A tryptophan on a beta strand, near a leucine-rich helix, is the most distinctive residue of this site on a putative glyoxalase/bleomycin resistance protein/dioxygenase from Sordariomycetes. The binder is a 118-residue nanobody.

Target: MATDASIEKVLSPAALAHVVLQTSQYEPMVAFHKAFLGAHATFENASLSFLTYDEEHHRVAILQVPSTKTKDPVSASMAHMAFSFNSLKDLLQAYLQREARGIAPIWTFNHGPTTSMYYQDPDGNKTETQVDNFETVD

Starting nanobody: EVQLVESGGGLVQPGGSLRLSCAASGYISSILITGWYRQAPGKGREFVAAIFRSGSTVYADSVKGRFTISRDNSKNTVYLQMNSLRAEDTAVYYCAAFPNGPGGSVYWGQGTQVTVSS

Co-folded model of the target and the binder:
């Protein structure tokens, strides 16, 4: 290196590419995340599904591992994933579309900086949809 | 539990106005957002407008500039003032209340019919 790279911070990644969810209930988990995110599979077989809702190859992957145990709420884990909407109107419209598919939030919450709706997938993982409370022009 | 009752629907000519009311009762202190949705014949229900507890408002693009949502806290009532009505505004209008906190159930009214026809 021509620069003194040893004293600079580690370069940050460009983006979070995707998350993989391990499960023993593959079919319900795939169905939930397709409906929840308005997603489709770019690849899918009996044990692996790559789901996306944009130009990325996958945002969420569902991986069947039959030995996966039921979620333990008192063990350390990822508390939830959060997905942003561009506006409150989109958040509230998505709520209606999810409700029509039998997917209802487990609670709604104002965190101060965001308005959030929390859902739970078949494995008990919490997923959040949200928008900034300090409304920008949408 | 929250109960919502809509009123103010009716038949109106294009270019006319109506004011819808959504009266809330029950455990209303927890309501974060009150909004209006509508369902036209043969279509899915769609977002129209919403008002936060703080007073901030948001509108669907199709109604922005023509519809105004407001609240009278003394009557626990949210209003939708609909001006410059068009045939495509014909729908059943539903009030919805989104609580803040656990038990995240959304409360719905029974709907009020708005018909825009000459």
């Amino acid at each position: 290196m021509a620069t003194d790279a040893s004293i600079e911070k580690v370069l940050s990644p460009a983006a979070l590419a995707h998350v993989v969810l391990q499960t023993s209930q593959y079919e319900p988990m795939v169905a939930f995340h397709k409906a929840f995110l308005g997603a489709h599979a770019t690849f899918e077989n009996a044990s692996l599904s790559f789901l996306t809702y944009d130009e990325e190859h996958h945002r969420v992957a569902i991986l069947q591992v039959p030995s996966t145990k039921t979620k333990d709420p008192v063990s350390a884990s990822m508390a939830h994933m959060a997905f942003s909407f561009n506006s409150l109107k989109d958040l509230l419209q998505a709520y209606l579309q999810r409700e029509a598919r039998g997917i209802a939030p487990i609670w709604t919450f104002n965190h101060g900086p965001t308005t959030s709706m929390y859902y739970q997938d078949p494995d008990g993982n919490k997923t959040e949809t949200q928008v900034d409370n300090f409304e920008t022009v949408d | 539990e929250v109960q919502l009752v809509e009123s103010g629907g009716g038949l109106v000519q294009p270019g006319g106005s109506l004011r819808l009311s959504c009266a809330a009762s029950g455990y209303i202190s927890s309501i974060l957002i009150t909004g209006w949705y509508r369902q036209a014949p043969g279509k899915g229900r769609e977002f129209v407008a919403a008002i936060f507890r703080s007073g901030s408002t948001v509108y669907a693009d199709s109604v922005k500039g023509r519809f105004t949502i407001s609240r009278d806290n003394s009557k626990n009532t949210v209003y939708l003032q609909m001006n410059s009505l068009r045939a495509e505004d014909t729908a059943v209008y539903y009030c919805a209340a989104f609580p803040n906190g656990p038990g995240g159930s959304v409360y719905w009214g029974q709907g009020t019919q708005v018909t825009v026809s000459s």

All structures and binding changes here come from computer prediction rather than laboratory measurement. Residues are numbered sequentially along each chain, not by an antibody scheme. Each design is built from and compared with the working design, the best so far, which is initially the starting nanobody.

Q: Binder I33 in CDR1 grazes target L88, L92 and T115, and binder Y59 in CDR2 grazes target K89. What do I33T and Y59H do together?

A: Predicted binding is reduced, and the starting design stays. The complex cannot be modelled reliably, so contacts offer no explanation. Threonine may be too polar beside the leucines, but the two substitutions cannot be separated.

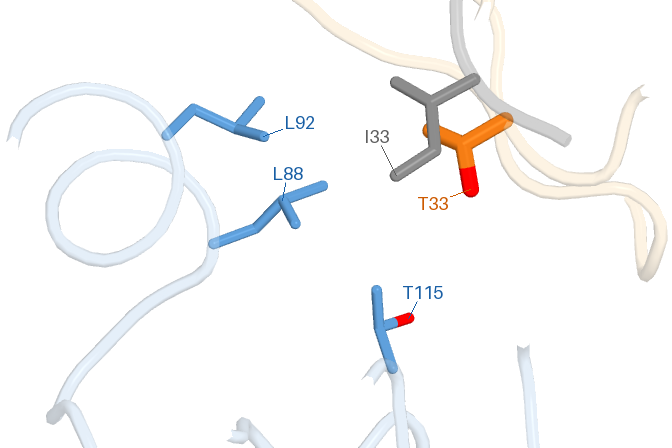
I33T beside target L88, L92 and T115, with the old side chain gray, the new one orange and target residues blue. The close-ups each come from a single predicted structure, whose polar contacts are dashed; the description keeps to bonds found in a majority of the models.

Q: Binder F98 in CDR3 rests against target L92, Y95 and M117. How does F98L fare?

A: The substitution is predicted to be deleterious and is dropped. No dependable binding arrangement emerges. Leucine is still hydrophobic, so that property alone seems insufficient here.

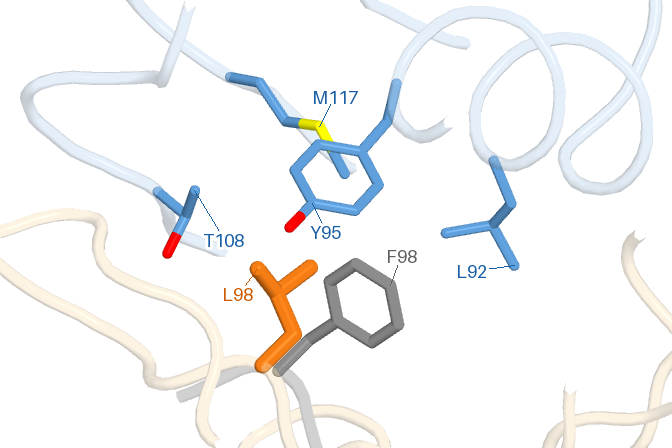
F98L with target L92, Y95, T108 and M117.

Q: Binder V58 in CDR2 lies against target L88. What follows from V58D?

A: Computed binding goes up, and this becomes the working design. D58 packs against target L88 and K89 and hydrogen-bonds to the backbone of both. These residues begin a helix, where free backbone NH groups and a partial positive charge probably suit a carboxylate. Binder G101 also gains a backbone hydrogen bond to target W107.

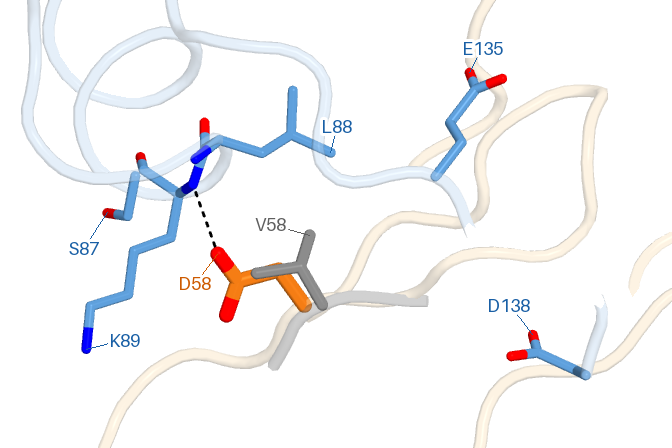
V58D with target S87, L88 and K89.

Q: With D58 in place, binder F98 still contacts target L92, Y95 and M117. What does F98L do in this setting?

A: Predicted binding is much weaker, so F98 stays. Again there is no trustworthy pose to interpret, and the aspartate apparently cannot compensate.

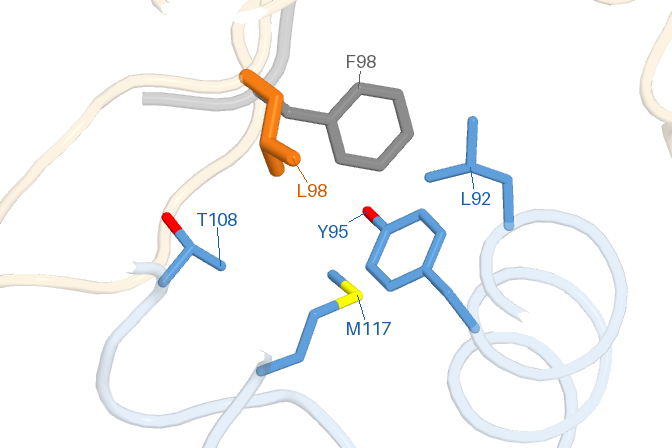
F98L near target L92, Y95, T108 and M117.

Q: Binder F52 in CDR2 touches target L88 and T115, while binder N100 in CDR3 hydrogen-bonds to the backbone of target N110. What about F52R with N100Q?

A: Predicted binding is improved, and both are carried forward. R52 keeps contact with target L88 and hydrogen-bonds to N133 and the backbone of D132. Q100 trades the old hydrogen bond for packing against target F109. Binder G104 gains a backbone bond to target P105, while G101 loses its bond to target W107. Arginine's reach from a hydrophobic patch to a polar rim may help, although either substitution could be responsible.

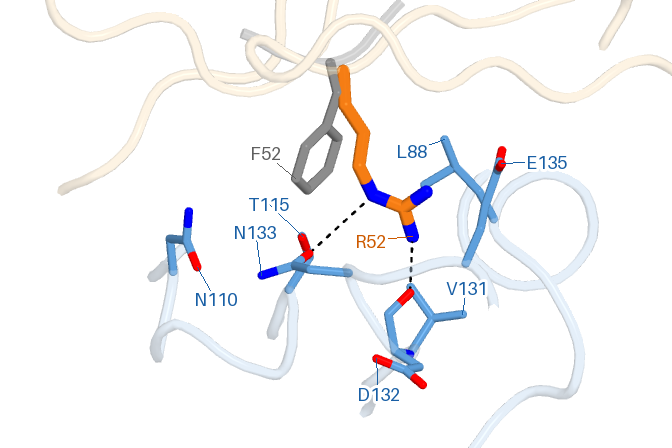
F52R with target L88, T115, D132 and N133.

Q: Binder D58 bonds to the backbone of target L88 and K89, and binder F98 meets target L92, Y95 and M117. How do D58Y and F98W perform?

A: Computed binding goes down sharply, and neither is kept. Y58 lies against target L88 and E135 without the backbone bonds, while W98 touches target L92 and Y95 but misses M117. Losing the carboxylate at the helix end is a plausible cause, though the bulkier tryptophan may contribute.

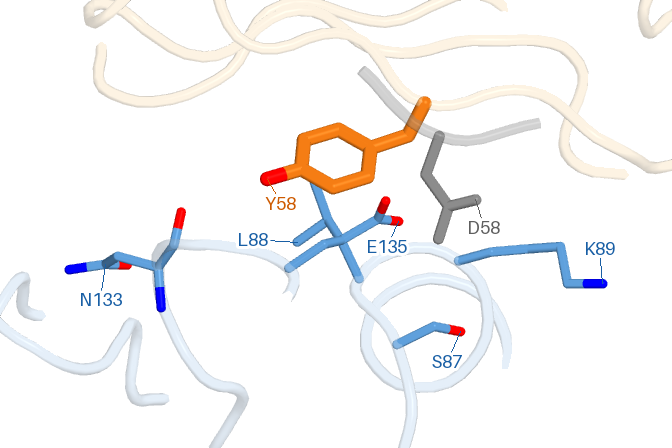
D58Y with target L88, K89 and E135.

Q: Binder G101 in CDR3 forms a backbone-to-backbone hydrogen bond with target T108, and binder F98 retains its contacts with target L92, Y95 and M117. What happens with F98L plus G101F?

A: The pair is predicted to be strongly deleterious and is discarded. The binder's placement is too uncertain to read contacts from. A ring at 101 might disturb the backbone pairing, but F98L already lowers predicted binding alone.

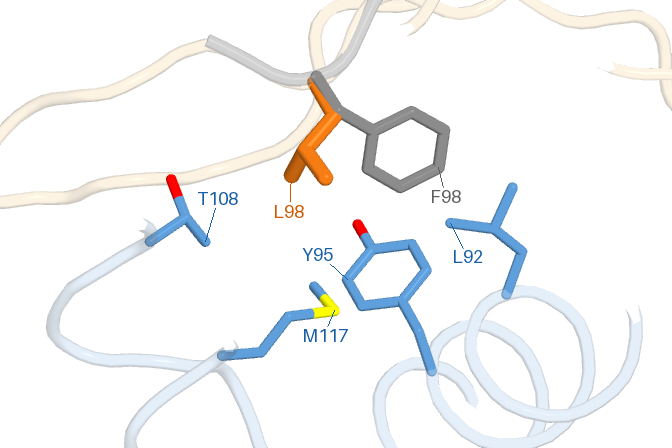
F98L among target L92, Y95, T108 and M117.

Q: Binder R52 touches target L88 and bonds to D132 and N133, while binder F98 sits against target L92, Y95 and M117. What is the effect of R52M with F98V?

A: Predicted binding is stronger, making this the working design. M52 gives up the hydrogen bonds and packs against target L88, T115, V131 and N133. V98 keeps target Y95 and M117 but releases L92. Binder L32 and I33 gain contact with target T115, and binder S54 with N133, while framework Y37, R45 and F47 lose contacts with the target helix. The nanobody may be settling toward the strands, with flexible methionine fitting a largely nonpolar patch. Neither substitution can take sole credit, and the contacts do not explain why valine is accommodated at 98 when leucine was not.

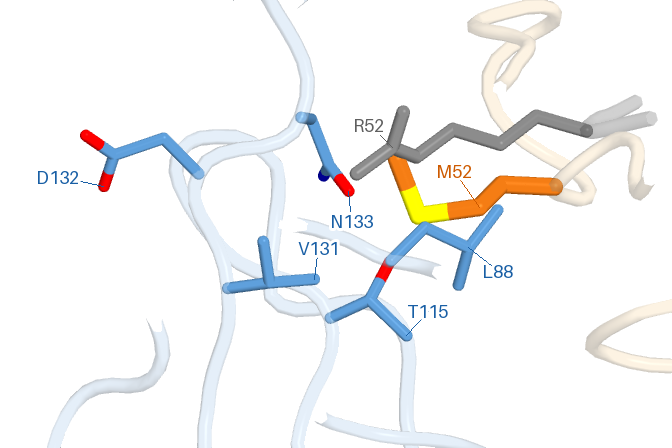
R52M with target L88, T115, V131 and N133.

Q: Binder M52 contacts target L88, T115, V131 and N133, and the backbone of binder G104 in CDR3 bonds to target Y95. What comes of M52H and G104I?

A: Predicted binding is greatly reduced, and the working design stands. H52 hydrogen-bonds to target T115 and N133 but leaves L88 and V131. I104 lies against target W107 and T108, without the Y95 bond. Lost nonpolar packing, a CDR3 reshaped by losing glycine, or both may outweigh the new contacts.

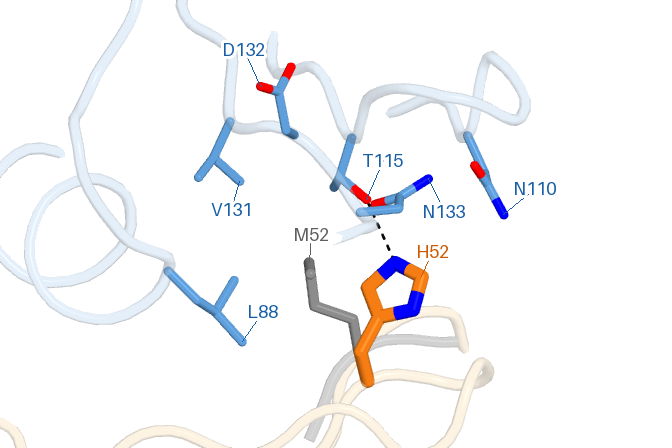
M52H with target L88, T115, V131 and N133.

Q: Binder S54 in CDR2 rests on target N133, and binder V98 on target Y95 and M117. How does S54D with V98I compare?

A: Computed binding goes down a long way, so both are dropped. D54 only brushes target N133 and F134, while I98 keeps valine's partners. Binder L32 loses target T108 and T115 as framework contacts with the helix return. Extra bulk at 98 may shift the binder, or aspartate may be unwelcome near target D132.

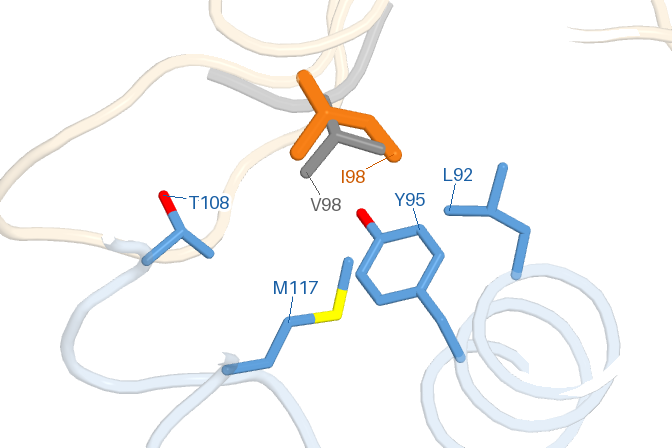
V98I with target L92, Y95, T108 and M117.

Q: Binder L32 in CDR1 spans target T108, F109, N110 and T115, while binder V98 touches target Y95 and M117. What do L32F and V98F bring?

A: Predicted binding is weaker, and the pair is not retained. F32 misses target F109, and F98 regains target L92. Framework contacts with the helix return, but binder I33 loses target L88 and T115. The two rings may tilt CDR1 away from its closer fit.

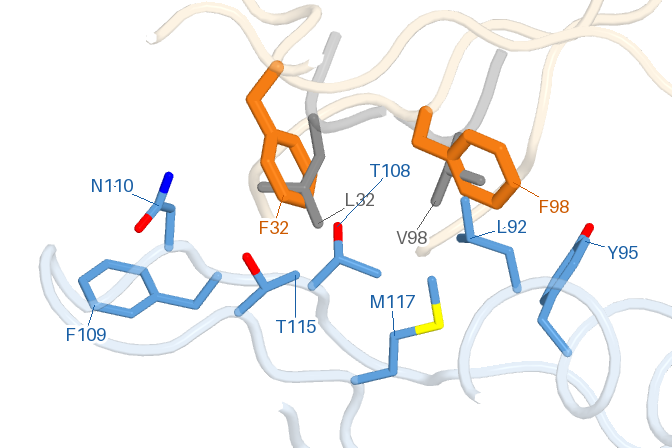
L32F and V98F with target L92, Y95, T108, F109, N110, T115 and M117.

Q: Binder S54 contacts target N133, and binder G104 bonds through its backbone to target Y95. What results from S54D with G104S?

A: This design is predicted to be strongly deleterious and is set aside. D54 scarcely reaches target N133, and S104 merely skims target P105 through T108, without the Y95 bond. Binder M52 also loses target V131, and V98 loses target Y95. Even a small side chain at 104 may distort the loop, but S54D clouds that inference.

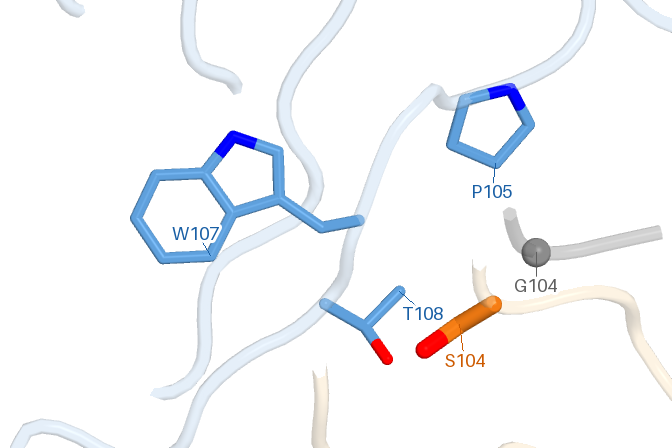
G104S with target P105, W107 and T108.

Q: Binder S105 in CDR3 makes only glancing contact with target Y95, E99 and A104. What does S105P do?

A: Predicted binding is much weaker, so serine stays. P105 has no persistent target contact. Farther away, binder L32 and I33 lose target T115, and M52 loses target V131. Proline restricts the backbone and removes its NH, which probably alters CDR3 and the seating of the whole binder.

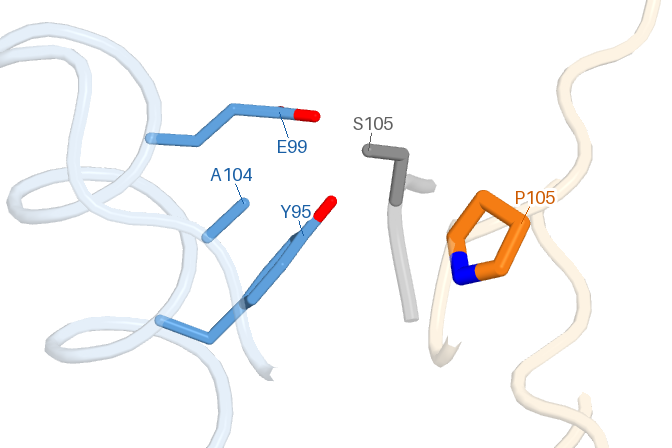
S105P with target Y95, E99 and A104.

Q: Binder Q100 packs against target F109, and binder S105 lightly touches target Y95, E99 and A104. How do Q100F and S105A fare?

A: Computed binding goes down, and neither is adopted. F100 still meets target F109, and A105 grazes target Y95 and E99. Binder L32, I33 and M52 each lose a contact on the target strands. The local contacts change too little to explain the result.

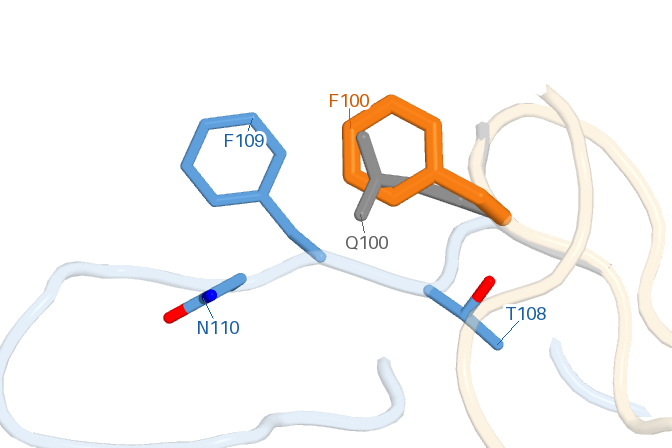
Q100F with target T108, F109 and N110.

Q: Binder D58 touches target L88 and bonds to the backbone of L88 and K89. What is the effect of D58S?

A: Predicted binding is greatly reduced, and aspartate stays. S58 still touches target L88 but makes neither hydrogen bond, and binder G103 loses its backbone bond to target W107. Serine is probably too short, and lacks the charge, to cap the helix.

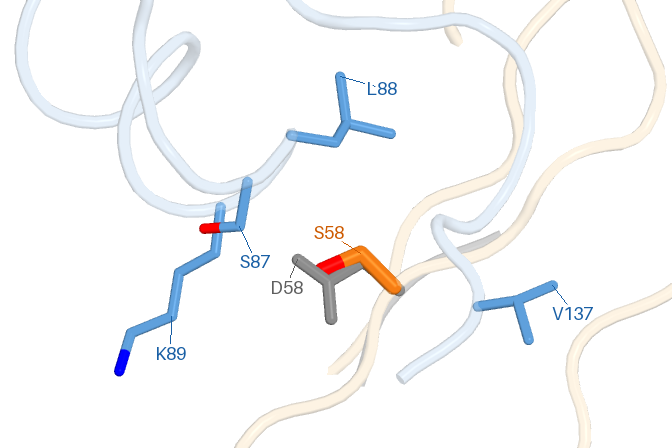
D58S with target S87, L88 and K89.

The best design overall is the one produced by R52M with F98V. It differs from the start by F52M, V58D, F98V and N100Q, with much stronger predicted binding and a confidently modelled interface.

Final nanobody: EVQLVESGGGLVQPGGSLRLSCAASGYISSILITGWYRQAPGKGREFVAAIMRSGSTDYADSVKGRFTISRDNSKNTVYLQMNSLRAEDTAVYYCAAVPQGPGGSVYWGQGTQVTVSS

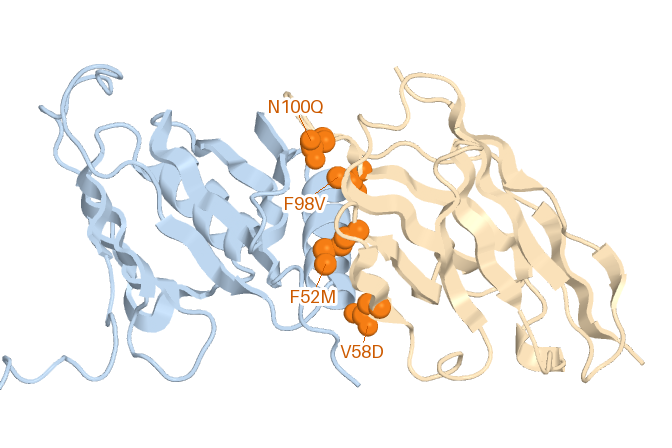
The final complex, with the target pale blue, the binder pale orange and side chains that differ from the start as orange spheres.

Against this target, the predictions most clearly favor aspartate at binder position 58, bonded to the backbone of target L88 and K89. Valine and serine both do less well there in single substitutions.

They also favor nonpolar packing: binder M52 against target L88, T115, V131 and N133, binder V98 against target Y95 and M117, and binder L32 and I33 around target T115. Binder Q100 rests on target F109, and Y37, V106 and W108 of the binder cover target L96. Support for M52, V98 and Q100 comes only from paired substitutions.

CDR3 appears to need its glycines, with binder G101 and G103 pairing with the backbone of target I106 to T108, and G104 bonding to target Y95. The predictions disfavor leucine at binder position 98 and proline at 105. Less certainly, because they appear only in pairs, they disfavor aspartate at 54, replacement of G101 or G104, and aromatic residues at 32, 58 or 100.